# Side-chain swaps in a minibinder for an Lrp/AsnC domain protein

Our target is the Lrp/AsnC ligand binding domain-containing protein from Candidatus Bathyarchaeota archaeon.

Target sequence: MIFIVFADIEAAREKEAYLSVAEISKLPNVKGVYLTFGGHDFVVIHEAPDLASAVQTAVKIRNIPGVTDTETIICMDIHEVFGS

Starting minibinder sequence: GGLTVNLSLKLLDDPPPGGRGIKLEVPIPIGPSVDTPEVRRLKREIEQLVKEFNENVDDMTDKEFNEAVERILKKIAEIFRAAQ

Here is the predicted structure of the unmutated complex.
Amino acid sequence: MIFIVFADIEAAREKEAYLSVAEISKLPNVKGVYLTFGGHDFVVIHEAPDLASAVQTAVKIRNIPGVTDTETIICMDIHEVFGS
Amino acid sequence: GGLTVNLSLKLLDDPPPGGRGIKLEVPIPIGPSVDTPEVRRLKREIEQLVKEFNENVDDMTDKEFNEAVERILKKIAEIFRAAQ
Repeated sequence: MIFIVFADIEAAREKEAYLSVAEISKLPNVKGVYLTFGGHDFVVIHEAPDLASAVQTAVKIRNIPGVTDTETIICMDIHEVFGS
Repeated sequence: GGLTVNLSLKLLDDPPPGGRGIKLEVPIPIGPSVDTPEVRRLKREIEQLVKEFNENVDDMTDKEFNEAVERILKKIAEIFRAAQ
């Protein structure tokens, strides 16, 4: 399953947070890490077998020093909704 | 067009000891073109499933947790199909 984690960073700790984000981008289950310019500061796209496993990744991101909040968007494959 | 479902996971800021420290949120705005009794019923069912998930999540096994999420996702697939 694909999960999208939006994250916010405290401004005073941006350098510390972004160093740790670079390490997150190297994990085999992480599909991408992107800076965002809007309602959040960065996004992590990752894959996990289920939501219980995805919580572990969300907790790792939330525990990055300087991260103040996260929201994980749960994705469904479009063919599971509209496929035969 | 006309139905939006945003299923997301939030991490609690001050979780109870021994709890999972999470909640699900599921806003479902219904546009006028898909506002039918069936779609409204499915929306209420999804909202109730998420409410029950959040009330029980700290007492679930991993198996129960994943099964409860799967029930929610299946119902979300139903409301998208009903809105076609």

Every structure and every effect on binding that we discuss is computed rather than measured.

## Round 1: L9D

We begin with L9D, in the binder's first strand, and predicted affinity decreases. Leucine rests against target L51 and T72 and forms a backbone hydrogen bond with T72. With aspartate, the calculation cannot place the binder reliably, so we have no new contacts to inspect. Burying a charge in this largely nonpolar spot is probably costly. The starting design remains our reference, the best design so far, on which each new swap is made.

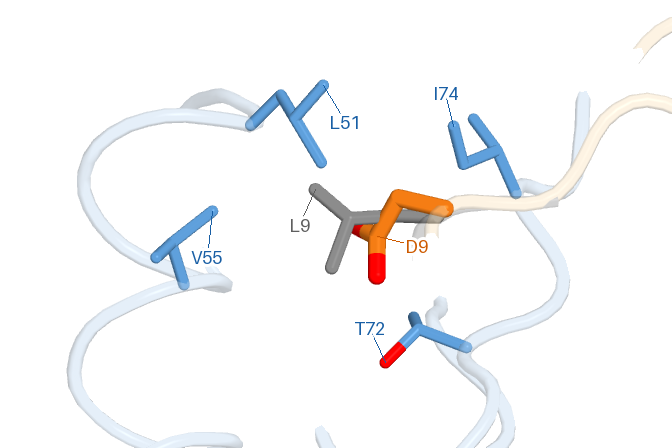
L9D near target L51, V55, T72 and I74, with the old side chain in gray, the new one in orange and target residues in blue. Throughout, dashed lines are the polar contacts of just the one model drawn; a bond that most other predictions lack is treated as absent in the text.

## Round 2: V69F

With V69F, in the second helix, the binder is predicted to bind more tightly. Valine reaches only target L51, whereas phenylalanine also meets M1 and I74, suggesting that the ring fills spare hydrophobic space. Elsewhere, binder L9 gains target V55, binder F53 gains target L51, and binder K10 moves its salt bridge from target D69 to E71. Binder E25 also stops crowding the like-charged target E71. We carry V69F forward.

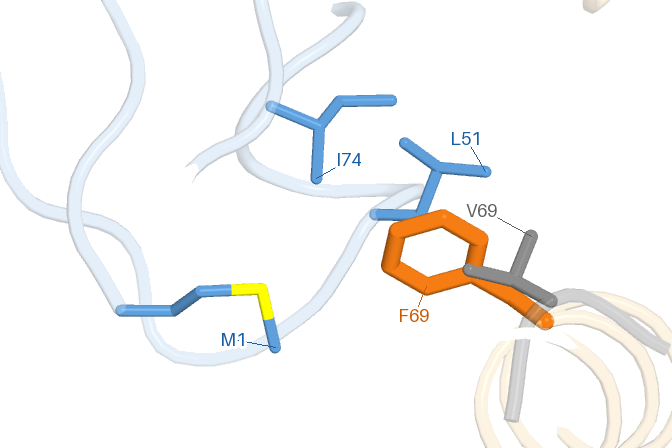
V69F with target M1, L51 and I74.

## Round 3: L9S/L11M

Next comes L9S/L11M, both in the first strand, and the modelled interaction gets weaker. Serine keeps the backbone hydrogen bond to target T72 but gives up leucine's packing against V55 and T72. Methionine retains target V59 and R62 and adds A58, while binder E25 again approaches target E71. Lost packing at position 9 would fit the aspartate result, but we cannot separate these swaps. We keep neither.

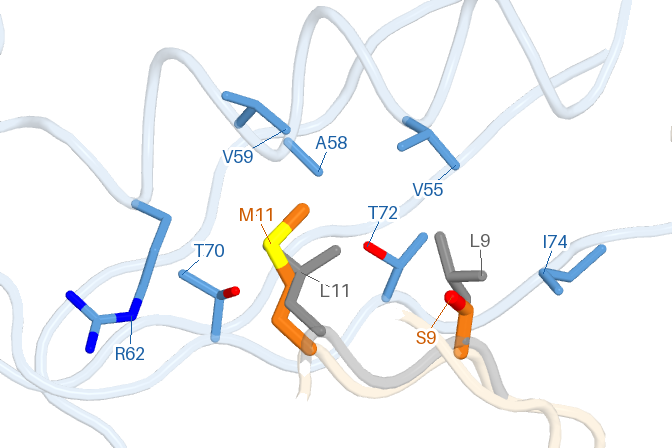
L9S/L11M with target residues including V55, A58, V59, R62 and T72.

## Round 4: K10L

K10L, on the same strand, leaves predicted affinity about where it was. Lysine lies against target E71 and forms a salt bridge with it; leucine preserves only the packing. The charge pair seems to contribute little overall, perhaps because water competes well for both partners. The reference keeps lysine.

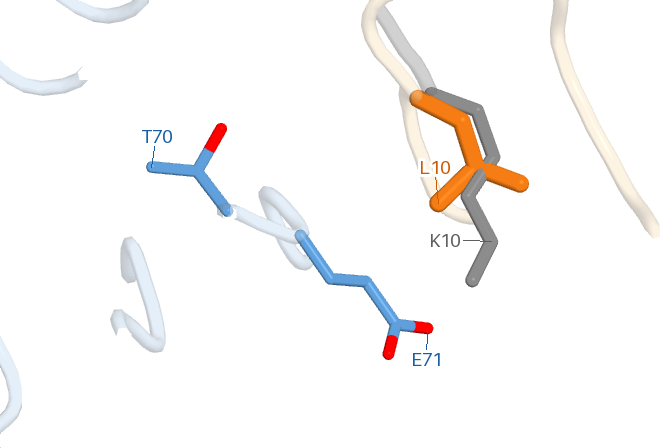
K10L beside target T70 and E71.

## Round 5: F65M

Back in the second helix, F65M is favored by the calculation. Methionine touches target L51 and A52, just as phenylalanine does. Binder D62 now reaches target A52, although binder D13 comes near the like-charged target D69. A flexible side chain may let the helix settle more comfortably, but the contacts alone give no clear explanation. F65M joins V69F in the reference.

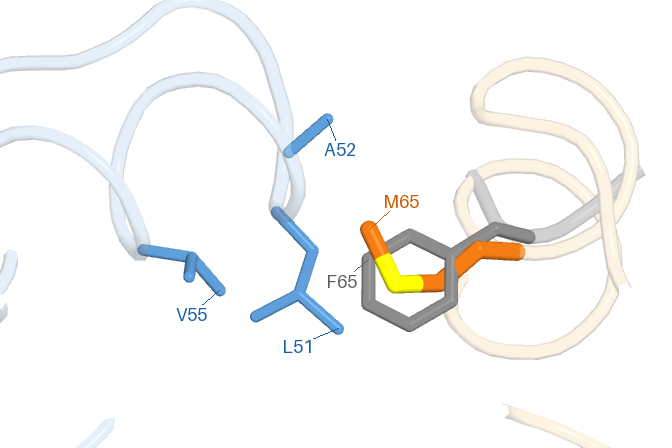
F65M with target L51, A52 and V55.

## Round 6: I22W

The design carrying I22W, in the second strand, is expected to be a weaker binder. Isoleucine contacts target V55, and tryptophan extends to L51 as well. However, binder K10 loses its salt bridge to target E71, and binder N66 loses its hydrogen bond to target D50. The bulky ring plausibly disturbs the surrounding fit, even though binder D13 moves clear of target D69. Isoleucine stays.

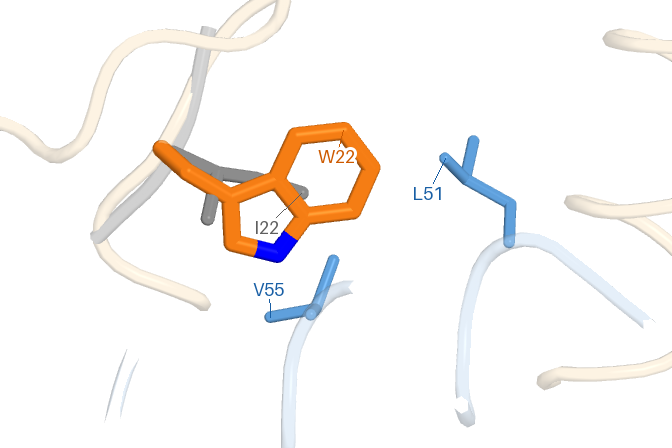
I22W beside target L51 and V55.

## Round 7: S8T

When we make S8T in the first strand, the modelled interaction is essentially unchanged. Serine touches target E71 and hydrogen-bonds to it. Threonine still touches E71 and reaches I73, but lacks the hydrogen bond. The gain and loss may simply cancel, and we keep serine.

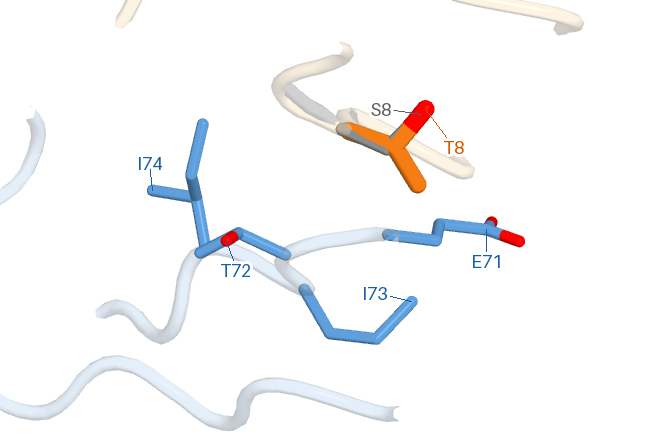
S8T alongside target E71, T72, I73 and I74.

## Round 8: N66R

N66R, in the second helix, is disfavored by the calculation. Consider what asparagine does in the reference: it sits against target D50 and hydrogen-bonds both to that residue and to the backbone of L51 and A52, where a target helix begins. Arginine merely grazes D50. Its opposite charge apparently cannot replace a short polar group in just that position. The reference is unchanged.

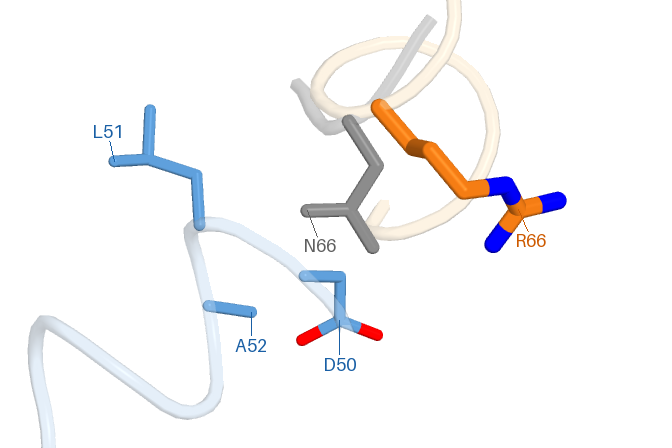
N66R with target D50, L51 and A52.

## Round 9: L7V/Q84F

For L7V/Q84F, which alters the first strand and the binder's tail, predicted affinity decreases. Valine preserves leucine's backbone hydrogen bond and packing with target I74. Glutamine lies against target F82, but phenylalanine hardly reaches it, so the two rings form no substantial contact. Either the shorter strand residue or the looser tail could be responsible. Both swaps are dropped.

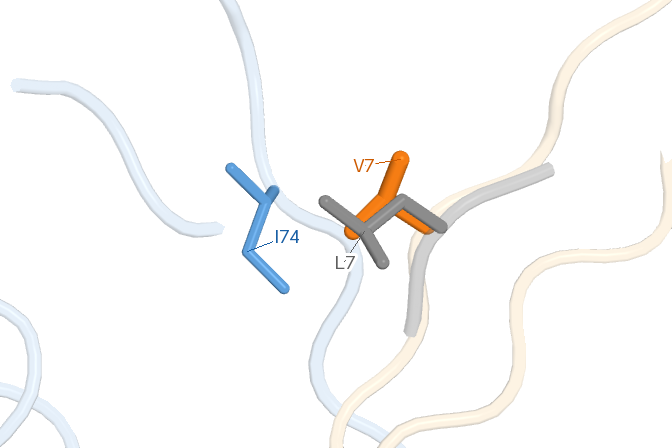
L7V next to target I74.

## Round 10: F69Y

We return to the second helix with F69Y, and the design is predicted to bind more weakly. Tyrosine keeps phenylalanine's contacts with target M1, L51 and I74 and even adds F3. So why the loss? These neighbors are all nonpolar, and the likely cost is burying a hydroxyl group without a hydrogen-bonding partner. Phenylalanine stays.

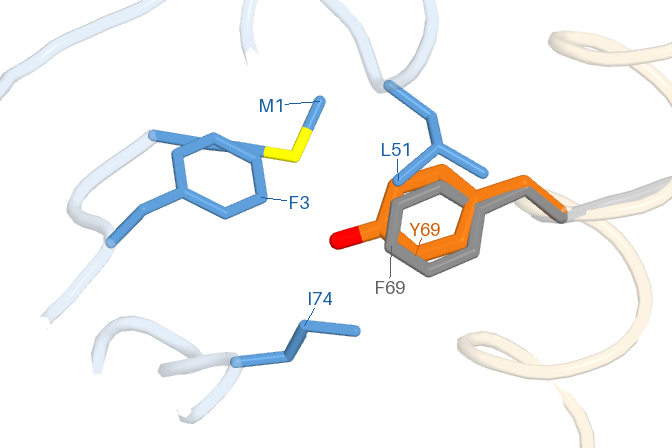
F69Y among target M1, F3, L51 and I74.

## Round 11: D35L

D35L, in a binder loop, is neither favored nor disfavored by the calculation. Neither aspartate nor leucine makes lasting contact with the target, which probably explains why such a large chemical change matters so little. We leave the reference alone.

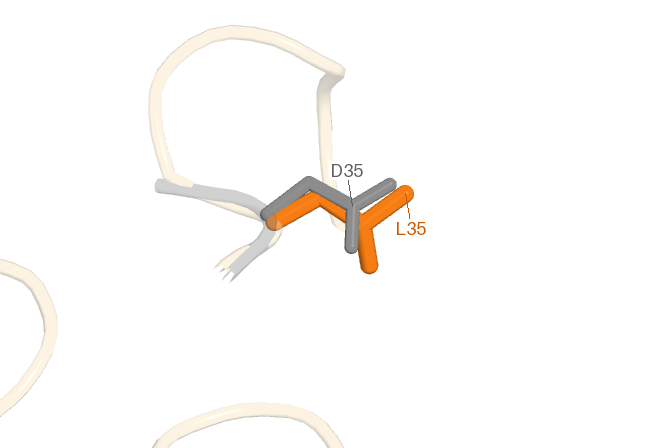
D35L, with no target residue close enough to be drawn.

## Round 12: D13E

With another loop swap, D13E, predicted affinity holds about steady. Aspartate sits near the negative charge of target D69, while glutamate has no consistent target partner. Relieving that apparent repulsion brings no clear benefit, suggesting that it is mild to begin with. Aspartate remains.

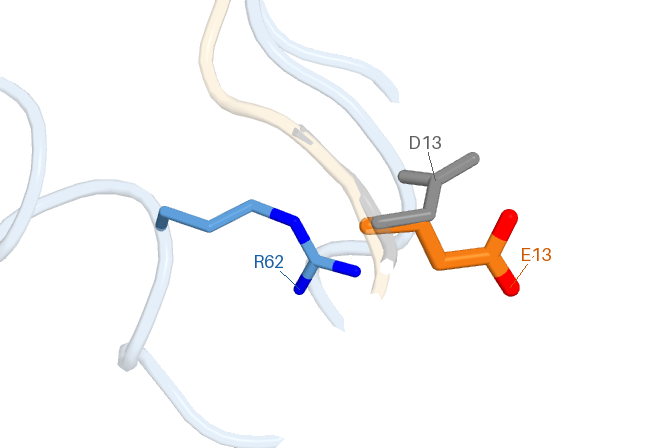
D13E near target R62.

## Round 13: L7Y/R81K

Now we pair swaps in the first strand and second helix, L7Y/R81K, and the modelled interaction gets weaker. Tyrosine maintains leucine's backbone hydrogen bond and packing with target I74. Where arginine only brushes target E80 and V81, lysine hydrogen-bonds to the V81 backbone and leans on V81 and F82. Binder L9 and F69 also gain target L51 and F3, respectively. These added contacts do not explain the result, and we cannot blame either swap alone. Neither is kept.

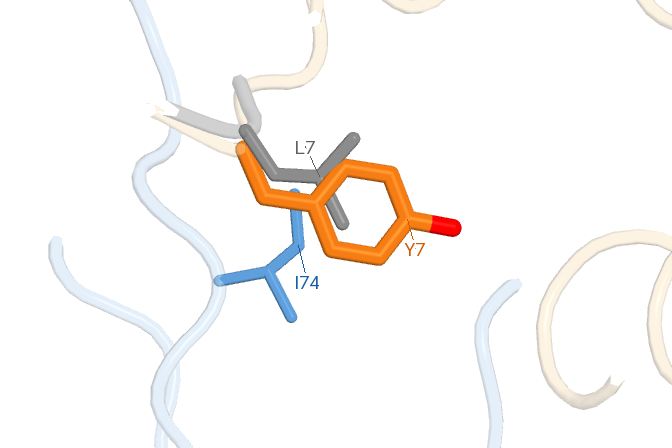
L7Y next to target I74.

## Round 14: P29R/F80M

P29R/F80M, in the third strand and second helix, gives a design that is expected to be a stronger binder. Position 29 has no persistent target contact as proline or arginine. At position 80, methionine meets target V81 and F82, as phenylalanine does. Methionine might fit that surface better, or replacing proline might ease the binder's strand, but the contacts do not settle it. Both swaps enter the reference together.

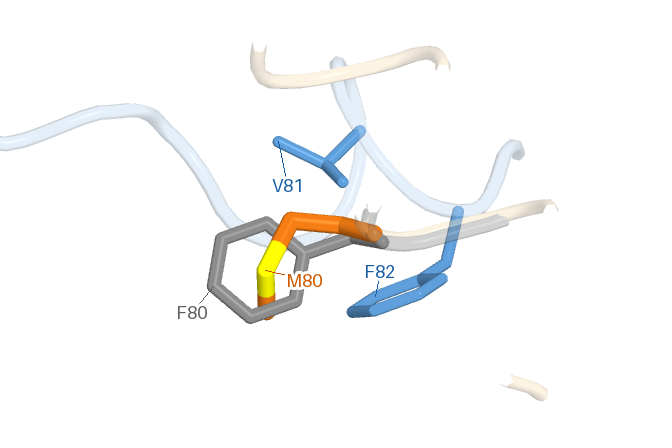
F80M with target V81 and F82.

## Round 15: A77G

Predicted affinity changes little with A77G, in the second helix. Alanine's methyl group rests on target V81, whereas glycine only skims M76 and V81. Binder R81 picks up contact with target F82, which may compensate. The methyl group appears dispensable here, but the reference retains it.

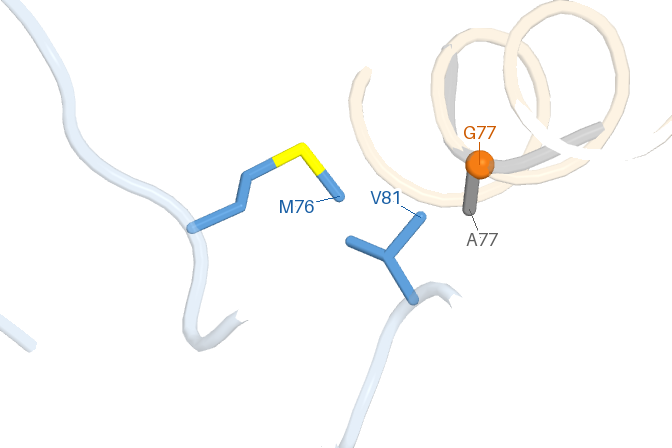
A77G near target M76 and V81.

## Round 16: N66P

On the same helix we try N66P, and the binder is predicted to bind more weakly. Proline makes no stable target contact, so asparagine's hydrogen bonds to target D50, L51 and A52 disappear. Binder D62 also loses target A52, although binder L9 gains target L51. Proline may strain the helix, but the loss it shares with arginine points to the missing hydrogen bonds. We keep asparagine.

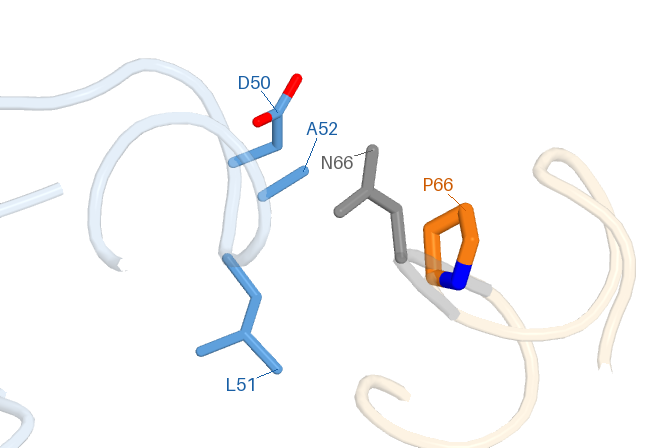
N66P with target D50, L51 and A52.

## Round 17: L7I

L7I, in the first strand, is predicted to bind about as tightly as the reference. Isoleucine retains the backbone hydrogen bond and packing with target I74 and adds M76, while binder L9 loses touch with target V55. This looks like an even trade of nonpolar contacts, and leucine stays.

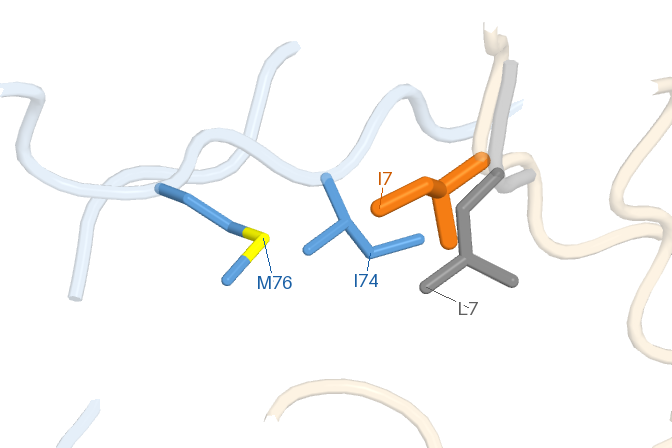
L7I beside target I74 and M76.

## Round 18: D62E

The calculation shows no clear preference for D62E, in the second helix. Aspartate and glutamate both lie against target A52. The charge is the same, and the extra length finds no new partner, which fits the flat outcome. The reference keeps aspartate.

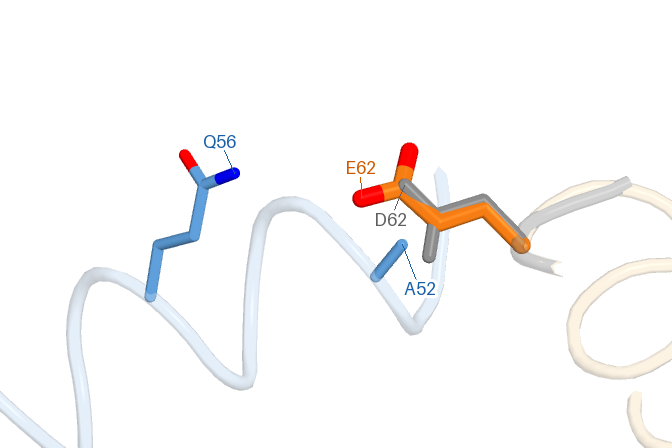
D62E near target A52 and Q56.

## Round 19: E55D

After E55D, in the binder's first helix, the modelled interaction is about as strong as before. Neither acidic side chain engages the target consistently, so shortening this one presumably leaves the interface undisturbed. We do not carry it forward.

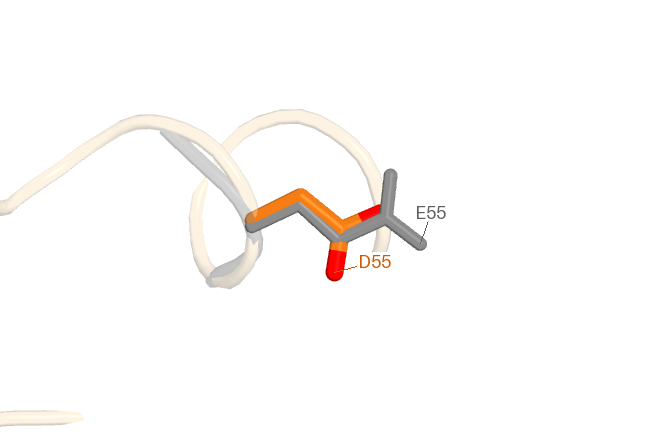
E55D, with no target residue close enough to be drawn.

## The final design: P29R/F65M/V69F/F80M

Our best design overall carries P29R/F65M/V69F/F80M. It is predicted to bind far more tightly than the starting design, and its interface is modelled with confidence.

Final sequence: GGLTVNLSLKLLDDPPPGGRGIKLEVPIRIGPSVDTPEVRRLKREIEQLVKEFNENVDDMTDKEMNEAFERILKKIAEIMRAAQ

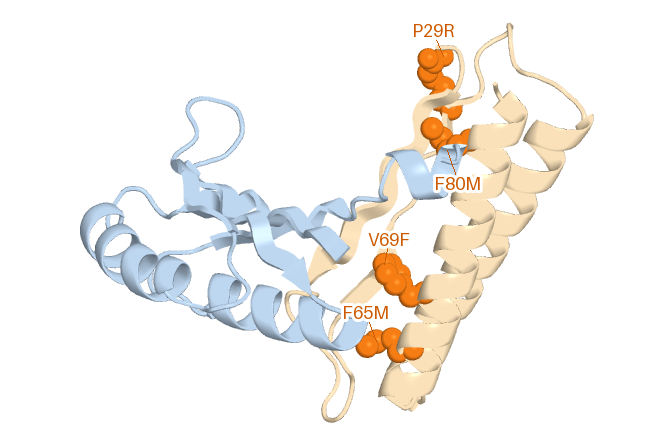
The whole final complex, with the target in pale blue, the binder in pale orange and the side chains of P29R/F65M/V69F/F80M as orange spheres.

## What this target wants from a binder

The predictions favor a strand that pairs with the target's own, beside a helix that covers its hydrophobic surface. Binder L7 and L9 make backbone hydrogen bonds with target I74 and T72, while binder L9, L11 and I22 cover the target helix around V55, A58 and V59. Medium-sized aliphatic side chains suit these positions, with leucine or isoleucine acceptable at 7. Binder S8 and K10 make polar contacts with target E71, though each seems individually replaceable.

On the binder's second helix, the predictions favor a nonpolar aromatic ring at 69, against target M1, L51 and I74, and methionine at 65, against target L51 and A52. At 66 they favor asparagine, hydrogen-bonded to the start of the target helix. Farther along, binder L73, I76, A77 and M80 supply nonpolar cover for target M76, V81 and F82, although methionine at 80 is favored only as tested, together with arginine at 29.

The calculations argue against aspartate, and possibly serine, at binder position 9, tryptophan at 22, arginine or proline at 66, and tyrosine at 69. They also disfavor L7V/Q84F and L7Y/R81K as pairs. Several disfavored designs gain contacts, so touching more of this target is not enough to raise predicted affinity: a side chain apparently has to match its surroundings in polarity and size while leaving its neighbors' interactions in place.